The target was the copper chaperone CopZ from Gelidibacter.

Target sequence: MTFISENIIPGNYGKKFTTDVDEASEQAKLEAAIMDVEGVKDVVFEKDVFPLVFTVYTNQVVDITDLQNKALELGFHVIAKEPFFPLF

Starting minibinder sequence: HRRRLHLRVNFDRLLALIERRFPDDPVVTERAEQMFRGNGDRLNREAFDSPDGEITDRQIRMFAGILLENLGISPSRFDTVYDMIRDAIEVRLQ

Backbone model:
């Protein structure tokens, strides 16, 4: 069930994503692009994790597809980590 | 204008490969079916679409990592999962 979770809702917990970015210079470009999306407050990358994981914090409702389109303009993919499976 | 060929993952084929390679683990195959059913277009859009129609090694590596985590597959099987994804790639007309 991904359509209900296509938005990032403001809060202290953020929304986690994985990405196919795997180099530091690409990470810096991705971070800058995500930070440029209206409503994004912060982007925090996890260390020593494969595939690379980052959390987006927002102060507005943000459509996940806006993040994905910004990343794709740079040649990168970002995918929301949860939920991928419907909960029973 | 000319139709373009592009690569995408055939998720019905990927499910069949998973069922073949994990025959004694119904949790893995049940989770794969739940993840893939009705989601093939979305998964391809999110993980595999690119302007040049190609699928790169890093896209396959990312998706293999996602499958290990979401299906509960041991990280020691990464190369197996990578190969299954590669084997499920097909050519499509756009």
């Amino acid at each position: 069930m991904t359509f209900i979770s296509e938005n990032i809702i403001p809060g202290n917990y953020g929304k986690k994503f994985t990405t196919d970015v795997d180099e530091a210079s690409e990470q810096a470009k991705l971070e800058a692009a995500i930070m440029d999306v209206e409503g994004v407050k912060d982007v925090v990358f996890e260390k020593d994790v494969f595939p690379l994981v980052f959390t987006v914090y927002t102060n507005q409702v943000v459509d996940i597809t806006d993040l994905q389109n910004k990343a794709l303009e740079l040649g990168f993919h970002v995918i929301a980590k949860e939920p991928f499976f419907p909960l029973f | 204008h000319r139709r373009r060929l592009h690569l995408r993952v055939n998720f019905d084929r990927l499910l069949a490969l998973i069922e073949r390679r994990f025959p004694d683990d119904p949790v893995v195959t049940e989770r794969a079916e739940q993840m893939f059913r009705g989601n093939g277009d979305r998964l391809n859009r999110e993980a595999f679409d690119s302007p040049d129609g190609e699928i790169t090694d890093r896209q396959i590596r990312m998706f293999a990592g996602i499958l290990l985590e979401n299906l509960g597959i041991s990280p020691s099987r990464f190369d197996t999962v990578y190969d299954m994804i590669r084997d499920a790639i097909e050519v499509r007309l756009q």

Nothing was measured in the lab, so every structure and every effect described here is a computational prediction.

The first candidate combined R42A and F48Y in the binder's second helix. The way I read the prediction, the pair was a large loss for binding. R42 had only grazed the target's T2, and F48 its H77, yet the variant could not be placed reliably on the target. Such light contacts did not explain the damage, and neither mutation could be singled out.

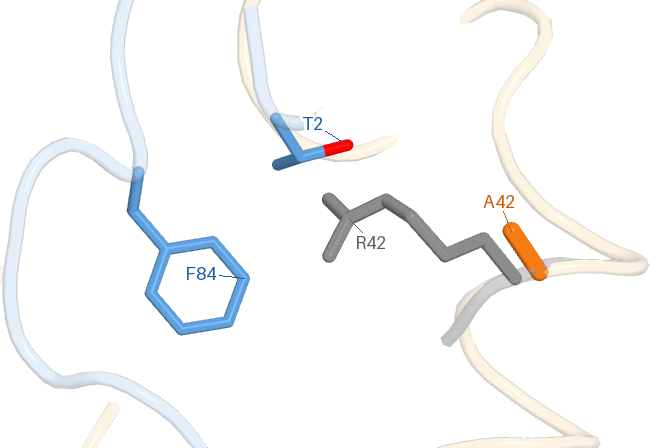
R42A near the target's T2 and F84, with the old side chain in gray, the new one in orange and target residues in blue. Here and below, any dashes link polar atoms that lie close in one sampled model; some don't hold up in repeat predictions, and the text doesn't count them.

Modeling suggested that, upon E46L in the same helix, the binder lost much of its affinity. The glutamate had rested against the target's Q68, and with leucine no convincing complex emerged. I suspected that this spot needed a polar side chain, since a carboxylate can accept a hydrogen bond from a glutamine amide and leucine cannot.

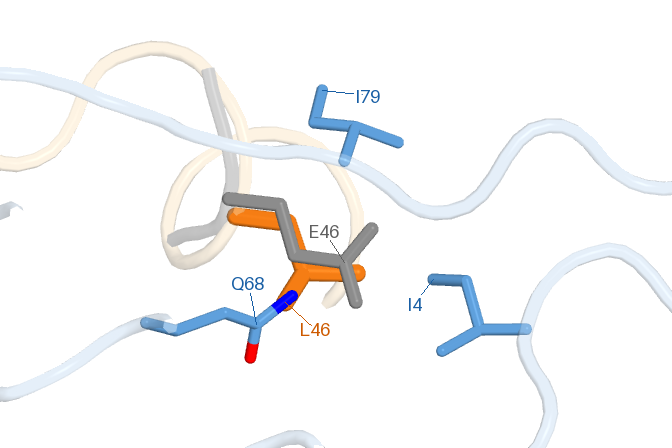
E46L with the target's I4, Q68 and I79.

For the variant with H6M in the first strand and Q34I in the second helix, the predicted strength of binding grew. Position 6 had no lasting contact with the target as either residue. Q34 had merely brushed the target's F88, whereas I34 packed against its F85. A branched hydrocarbon suits a phenyl ring, which made Q34I the likelier contributor, although it was not tested alone. Both mutations were carried forward into the parent sequence.

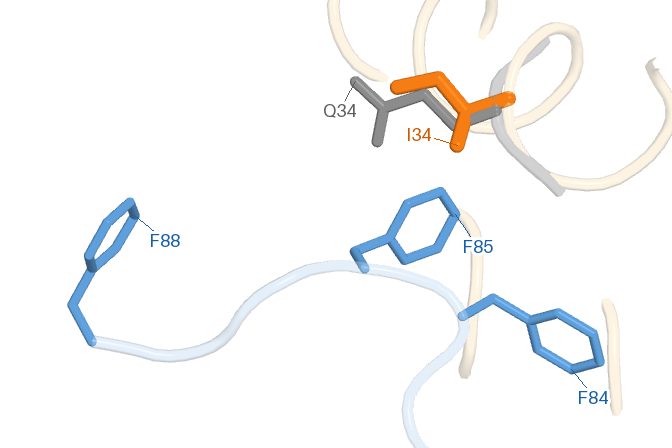
Q34I with the target's F84, F85 and F88.

In the candidate carrying R31M and A47Y in the second helix and R61V in the third, the computed interaction with the target was greatly weakened. In the parent sequence, R31 lay against the target's F85, A47 skimmed its H77 and I79, and R61 formed a salt bridge with its D22. The variant had no dependable pose. Losing the charge pair or crowding the interface with tyrosine could each have been responsible.

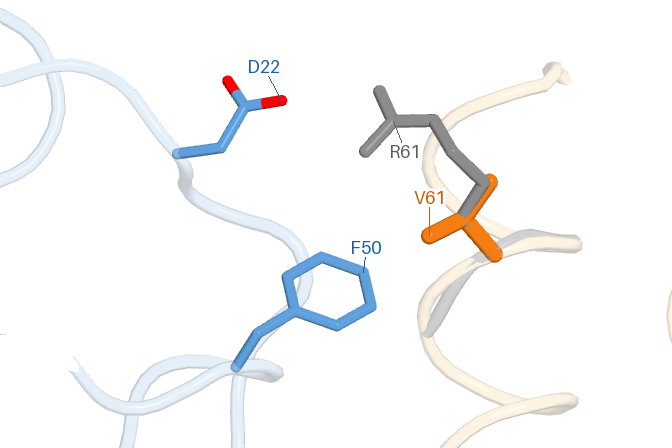
R61V beside the target's D22 and F50.

The predicted binding outcome for M62L, G65M and N70V, all in the third helix, was a large loss against the parent sequence. M62 had nestled among the target's T18, T19, D20, P51 and I79, while G65 just reached the target's P51 and N70 leaned on its F84. No clear binding mode remained. A methionine may not have fitted where glycine had allowed a close approach, but the other mutations could also have spoiled the packing.

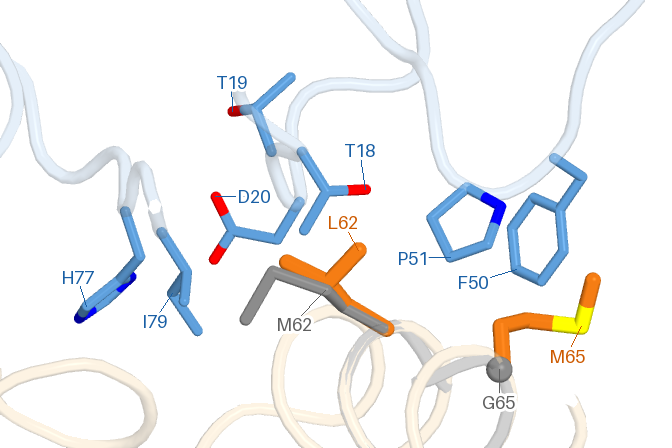
M62L and G65M with the target's T18, T19, D20, F50, P51, H77 and I79.

For the binder carrying P26R in the second helix and E69S in the third, association was predicted to be strongly disfavored relative to the parent sequence. P26 had made no persistent contact, but E69 had formed a salt bridge with the target's K81. Serine is short and uncharged and could not replace that pairing, which offered one plausible reason why the variant found no settled position on the target.

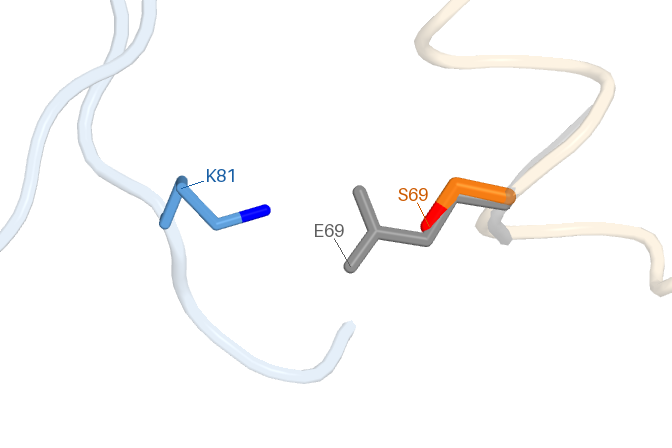
E69S opposite the target's K81.

The next candidate carried P26R alone, and as I read the model, it was a loss for binding. Neither proline nor arginine steadily touched the target, so the contacts gave no explanation; perhaps proline helped shape that part of the helix. The loss was smaller than with both mutations, suggesting that E69S had added a cost of its own.

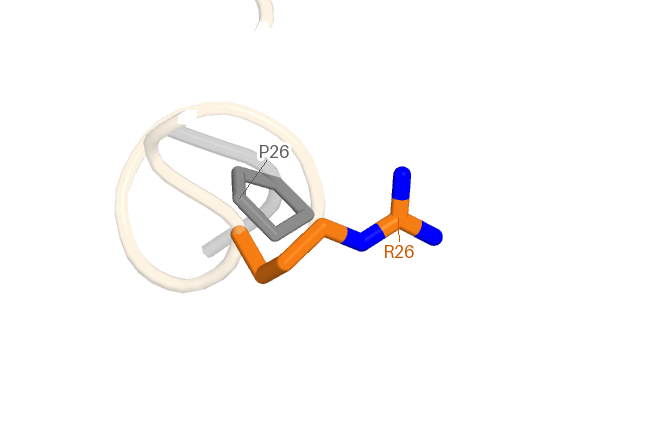
P26R, with no target residue close enough to be drawn.

Modeling suggested that, upon F78Y in the fourth helix, the binder lost affinity for the target. Both rings packed against the target's F50, but elsewhere the binder's R58 came away from the target's F76. The added hydroxyl may have been awkward to accommodate in an aromatic contact, shifting the binder enough to disturb another part of the interface.

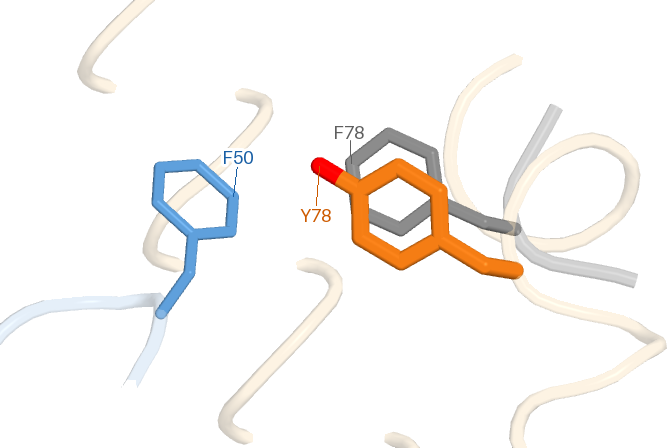
F78Y next to the target's F50.

For the variant with M35I in the second helix and R58N in the third, the expected strength of binding shrank sharply. M35 had packed against the target's F84. R58 had lain along the target's D20 and F76, formed a salt bridge with its E26 and hydrogen-bonded to the backbone of its G75. Asparagine has neither the reach nor the charge for that job, which could explain why no credible complex appeared, though M35I may have shared the blame.

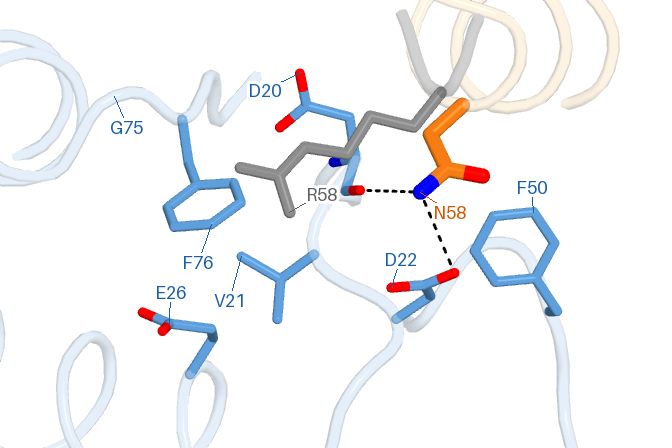
R58N with the target's D20, V21, D22, E26, F50, G75 and F76.

In the I34L and E69Y variant, the modeled interaction with the target was much weakened. Leucine at 34 did not maintain the contact with the target's F85, hinting that shape mattered there as well as hydrophobicity. Y69 gave up the salt bridge to the target's K81 and instead packed against and hydrogen-bonded to its E82. The binder's M62 also picked up the target's H77, while R58 lost the target's F76. The new contacts apparently did not repay those surrendered.

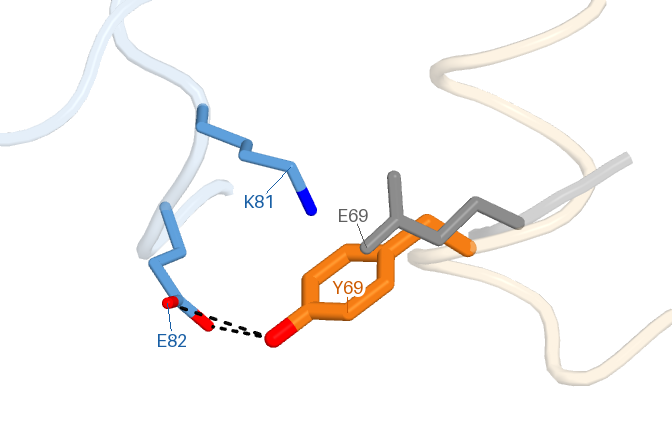
E69Y with the target's K81 and E82.

The computed binding outcome for R2L in the N-terminal loop and L7Q in the first strand, compared with the parent sequence, was a heavy loss. Neither original residue had engaged the target consistently, so the contacts could not say why the binder's placement became uncertain. One possibility was that a polar glutamine in place of L7 disturbed the binder's own fold.

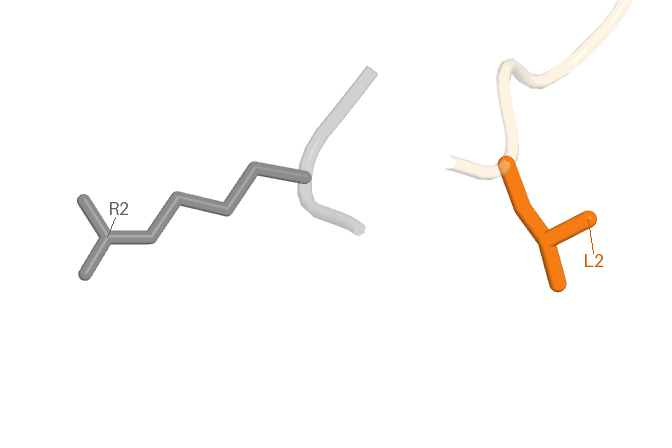
R2L, with no target residue near enough to be shown.

For the binder carrying D49A in a loop and Q59W and M62N in the third helix, predicted association was strongly disfavored relative to the parent sequence. D49 had made a backbone hydrogen bond to the target's H77, and Q59 had both packed against and hydrogen-bonded to that histidine. M62 had covered the target patch around T18, P51 and I79. With no trustworthy pose to inspect, I could only infer that tryptophan crowded the histidine, asparagine underfilled the patch, or alanine altered the loop.

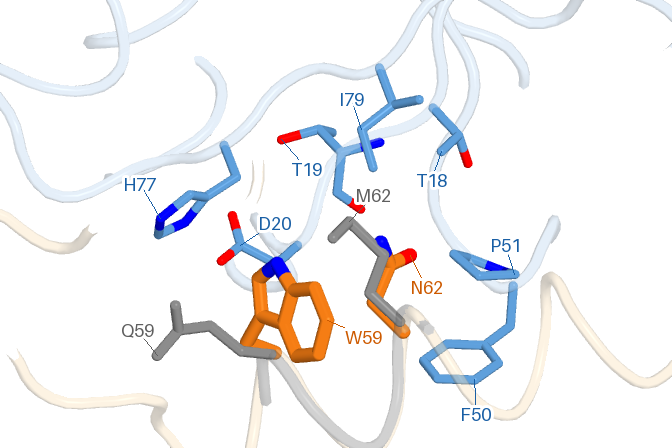
M62N and Q59W with the target's T18, T19, D20, F50, P51, H77 and I79.

Next came G38Q in the second helix, and the way I saw the prediction, it was a gain for binding. Glycine had made no regular contact, and glutamine only brushed the target's F84 and P86. The larger changes were nearby: the binder's N39 now packed against the target's F84 and hydrogen-bonded to its backbone, and R42 formed a salt bridge with the target's E82. Glutamine favors a helix more than glycine does, so it may have steadied these neighbors. G38Q joined H6M and Q34I in the parent sequence.

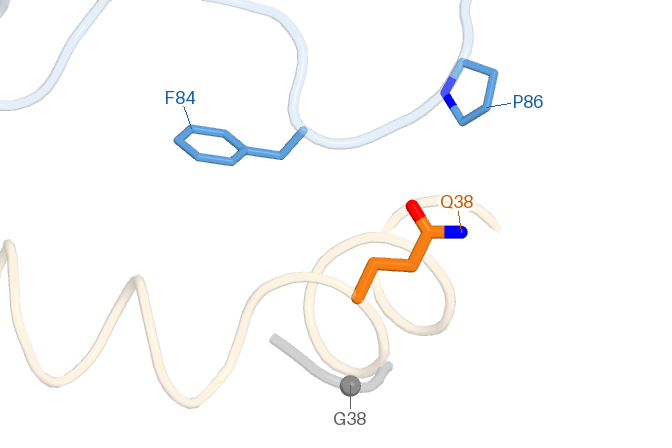
G38Q near the target's F84 and P86.

Modeling suggested that, upon I34A and E46L together, the binder lost a great deal of affinity. In the parent sequence, I34 sat against the target's F85, while E46 hydrogen-bonded to the target's Q68 and packed against both Q68 and I79. The candidate gave no well-defined complex. Alanine was probably too short to reach the phenylalanine, but E46L had already been very costly alone, so the price of I34A remained unknown.

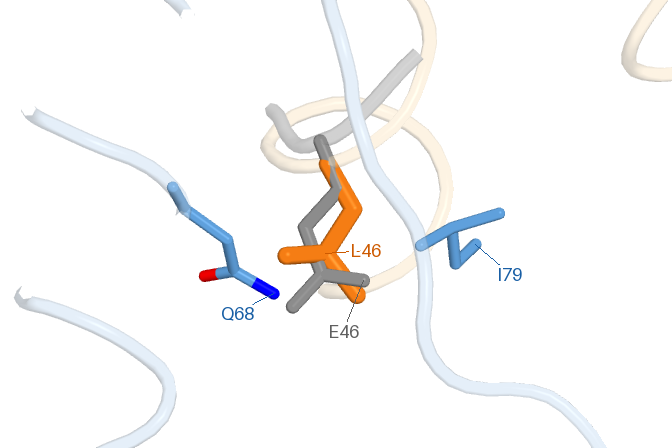
E46L beside the target's Q68 and I79.

For the variant pairing V27E with E46L, both in the second helix, the predicted strength of binding shrank markedly. Position 27 had no stable contact before or after. This time the leucine could be inspected: it still packed against the target's I79, but the packing and hydrogen bond with the target's Q68 were gone. That supported a need for a polar partner for Q68, although V27E could have done separate harm within the binder.

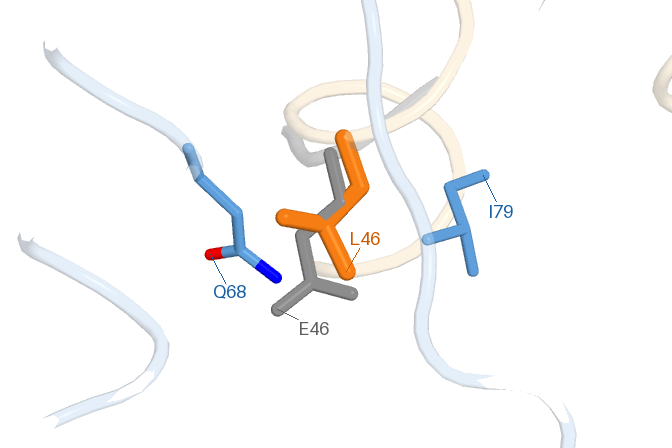
E46L and the target residues Q68 and I79.

In the candidate with D24N in a loop and M62W and I66V in the third helix, the computed interaction with the target was strengthened, and all three mutations were kept. Position 24 still made no steady contact. W62 retained methionine's packing against the target's T18, T19, D20 and I79, extended it to the target's P51 and H77, and hydrogen-bonded to T18 and the backbone of T19. I66 had packed against the target's T18 and F84, whereas V66 only grazed its T18, P51 and I79.

Elsewhere, the binder's own P51 met the target's L72, and R58 traded the target's F76 for packing against D22 and a hydrogen bond to the D20 backbone. R42 lost its salt bridge to the target's E82, and E46 left the target's I79. The broad indole, with its hydrogen-bond donor, seemed well suited to this partly polar patch, and the smaller valine may have made room for it, but no candidate separated their contributions.

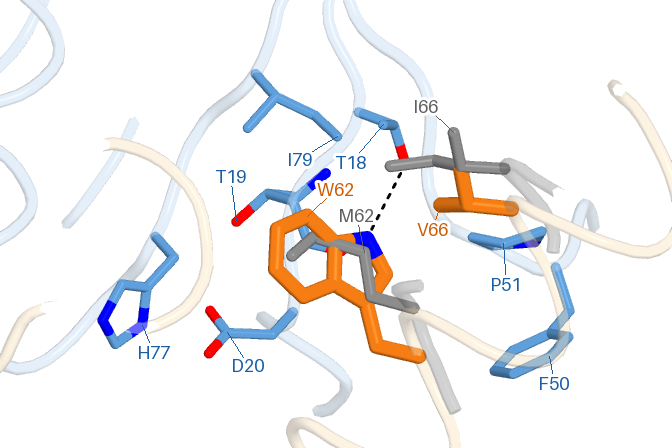
M62W and I66V with the target's T18, T19, D20, F50, P51, H77 and I79.

That candidate was the best overall, differing from the start by H6M, D24N, Q34I, G38Q, M62W and I66V. It was predicted to bind far better than the starting design, and its interface was modeled with confidence.

Final sequence: HRRRLMLRVNFDRLLALIERRFPNDPVVTERAEIMFRQNGDRLNREAFDSPDGEITDRQIRWFAGVLLENLGISPSRFDTVYDMIRDAIEVRLQ

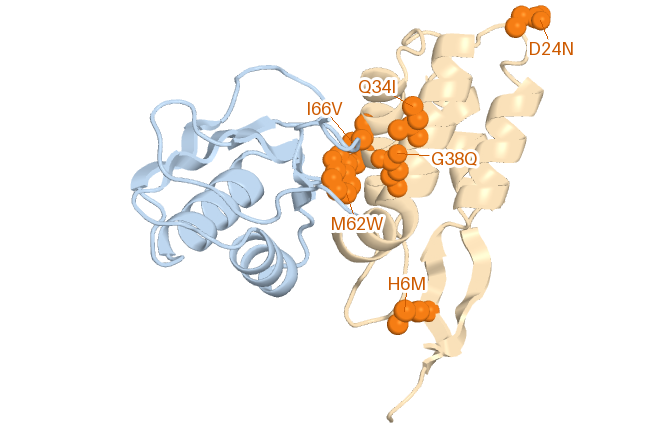
The whole final complex, with the target in pale blue, the binder in pale orange and side chains that differ from the start as orange spheres.

The predictions favored a binder with a large side chain at 62 covering the target's T18, T19, D20, P51, H77 and I79, the best being tryptophan accompanied by valine at 66. They also favored hydrophobic cover for the target's F84 and F85, supplied by I34, M35 and L43, with N39 bonding to the target backbone and glutamine preferred over glycine at 38. The polar positions called for matched partners: arginine at 58 for the target's D22 and E26, glutamate at 69 for its K81, and glutamate at 46 for its Q68. The binder's D49 and Q59 held the target's H77, while the binder's P51 and F78 met the target's L72 and F50, respectively.

The clearest things to avoid, each predicted to cost binding on its own, were leucine at binder position 46, tyrosine at 78 and arginine at 26. With less certainty, because the mutations came in groups, the predictions also argued against removing the charges at 58, 61 and 69, replacing I34 with leucine or alanine, putting leucine or asparagine at 62, and making hydrophobic positions outside the interface, such as L7 and V27, polar.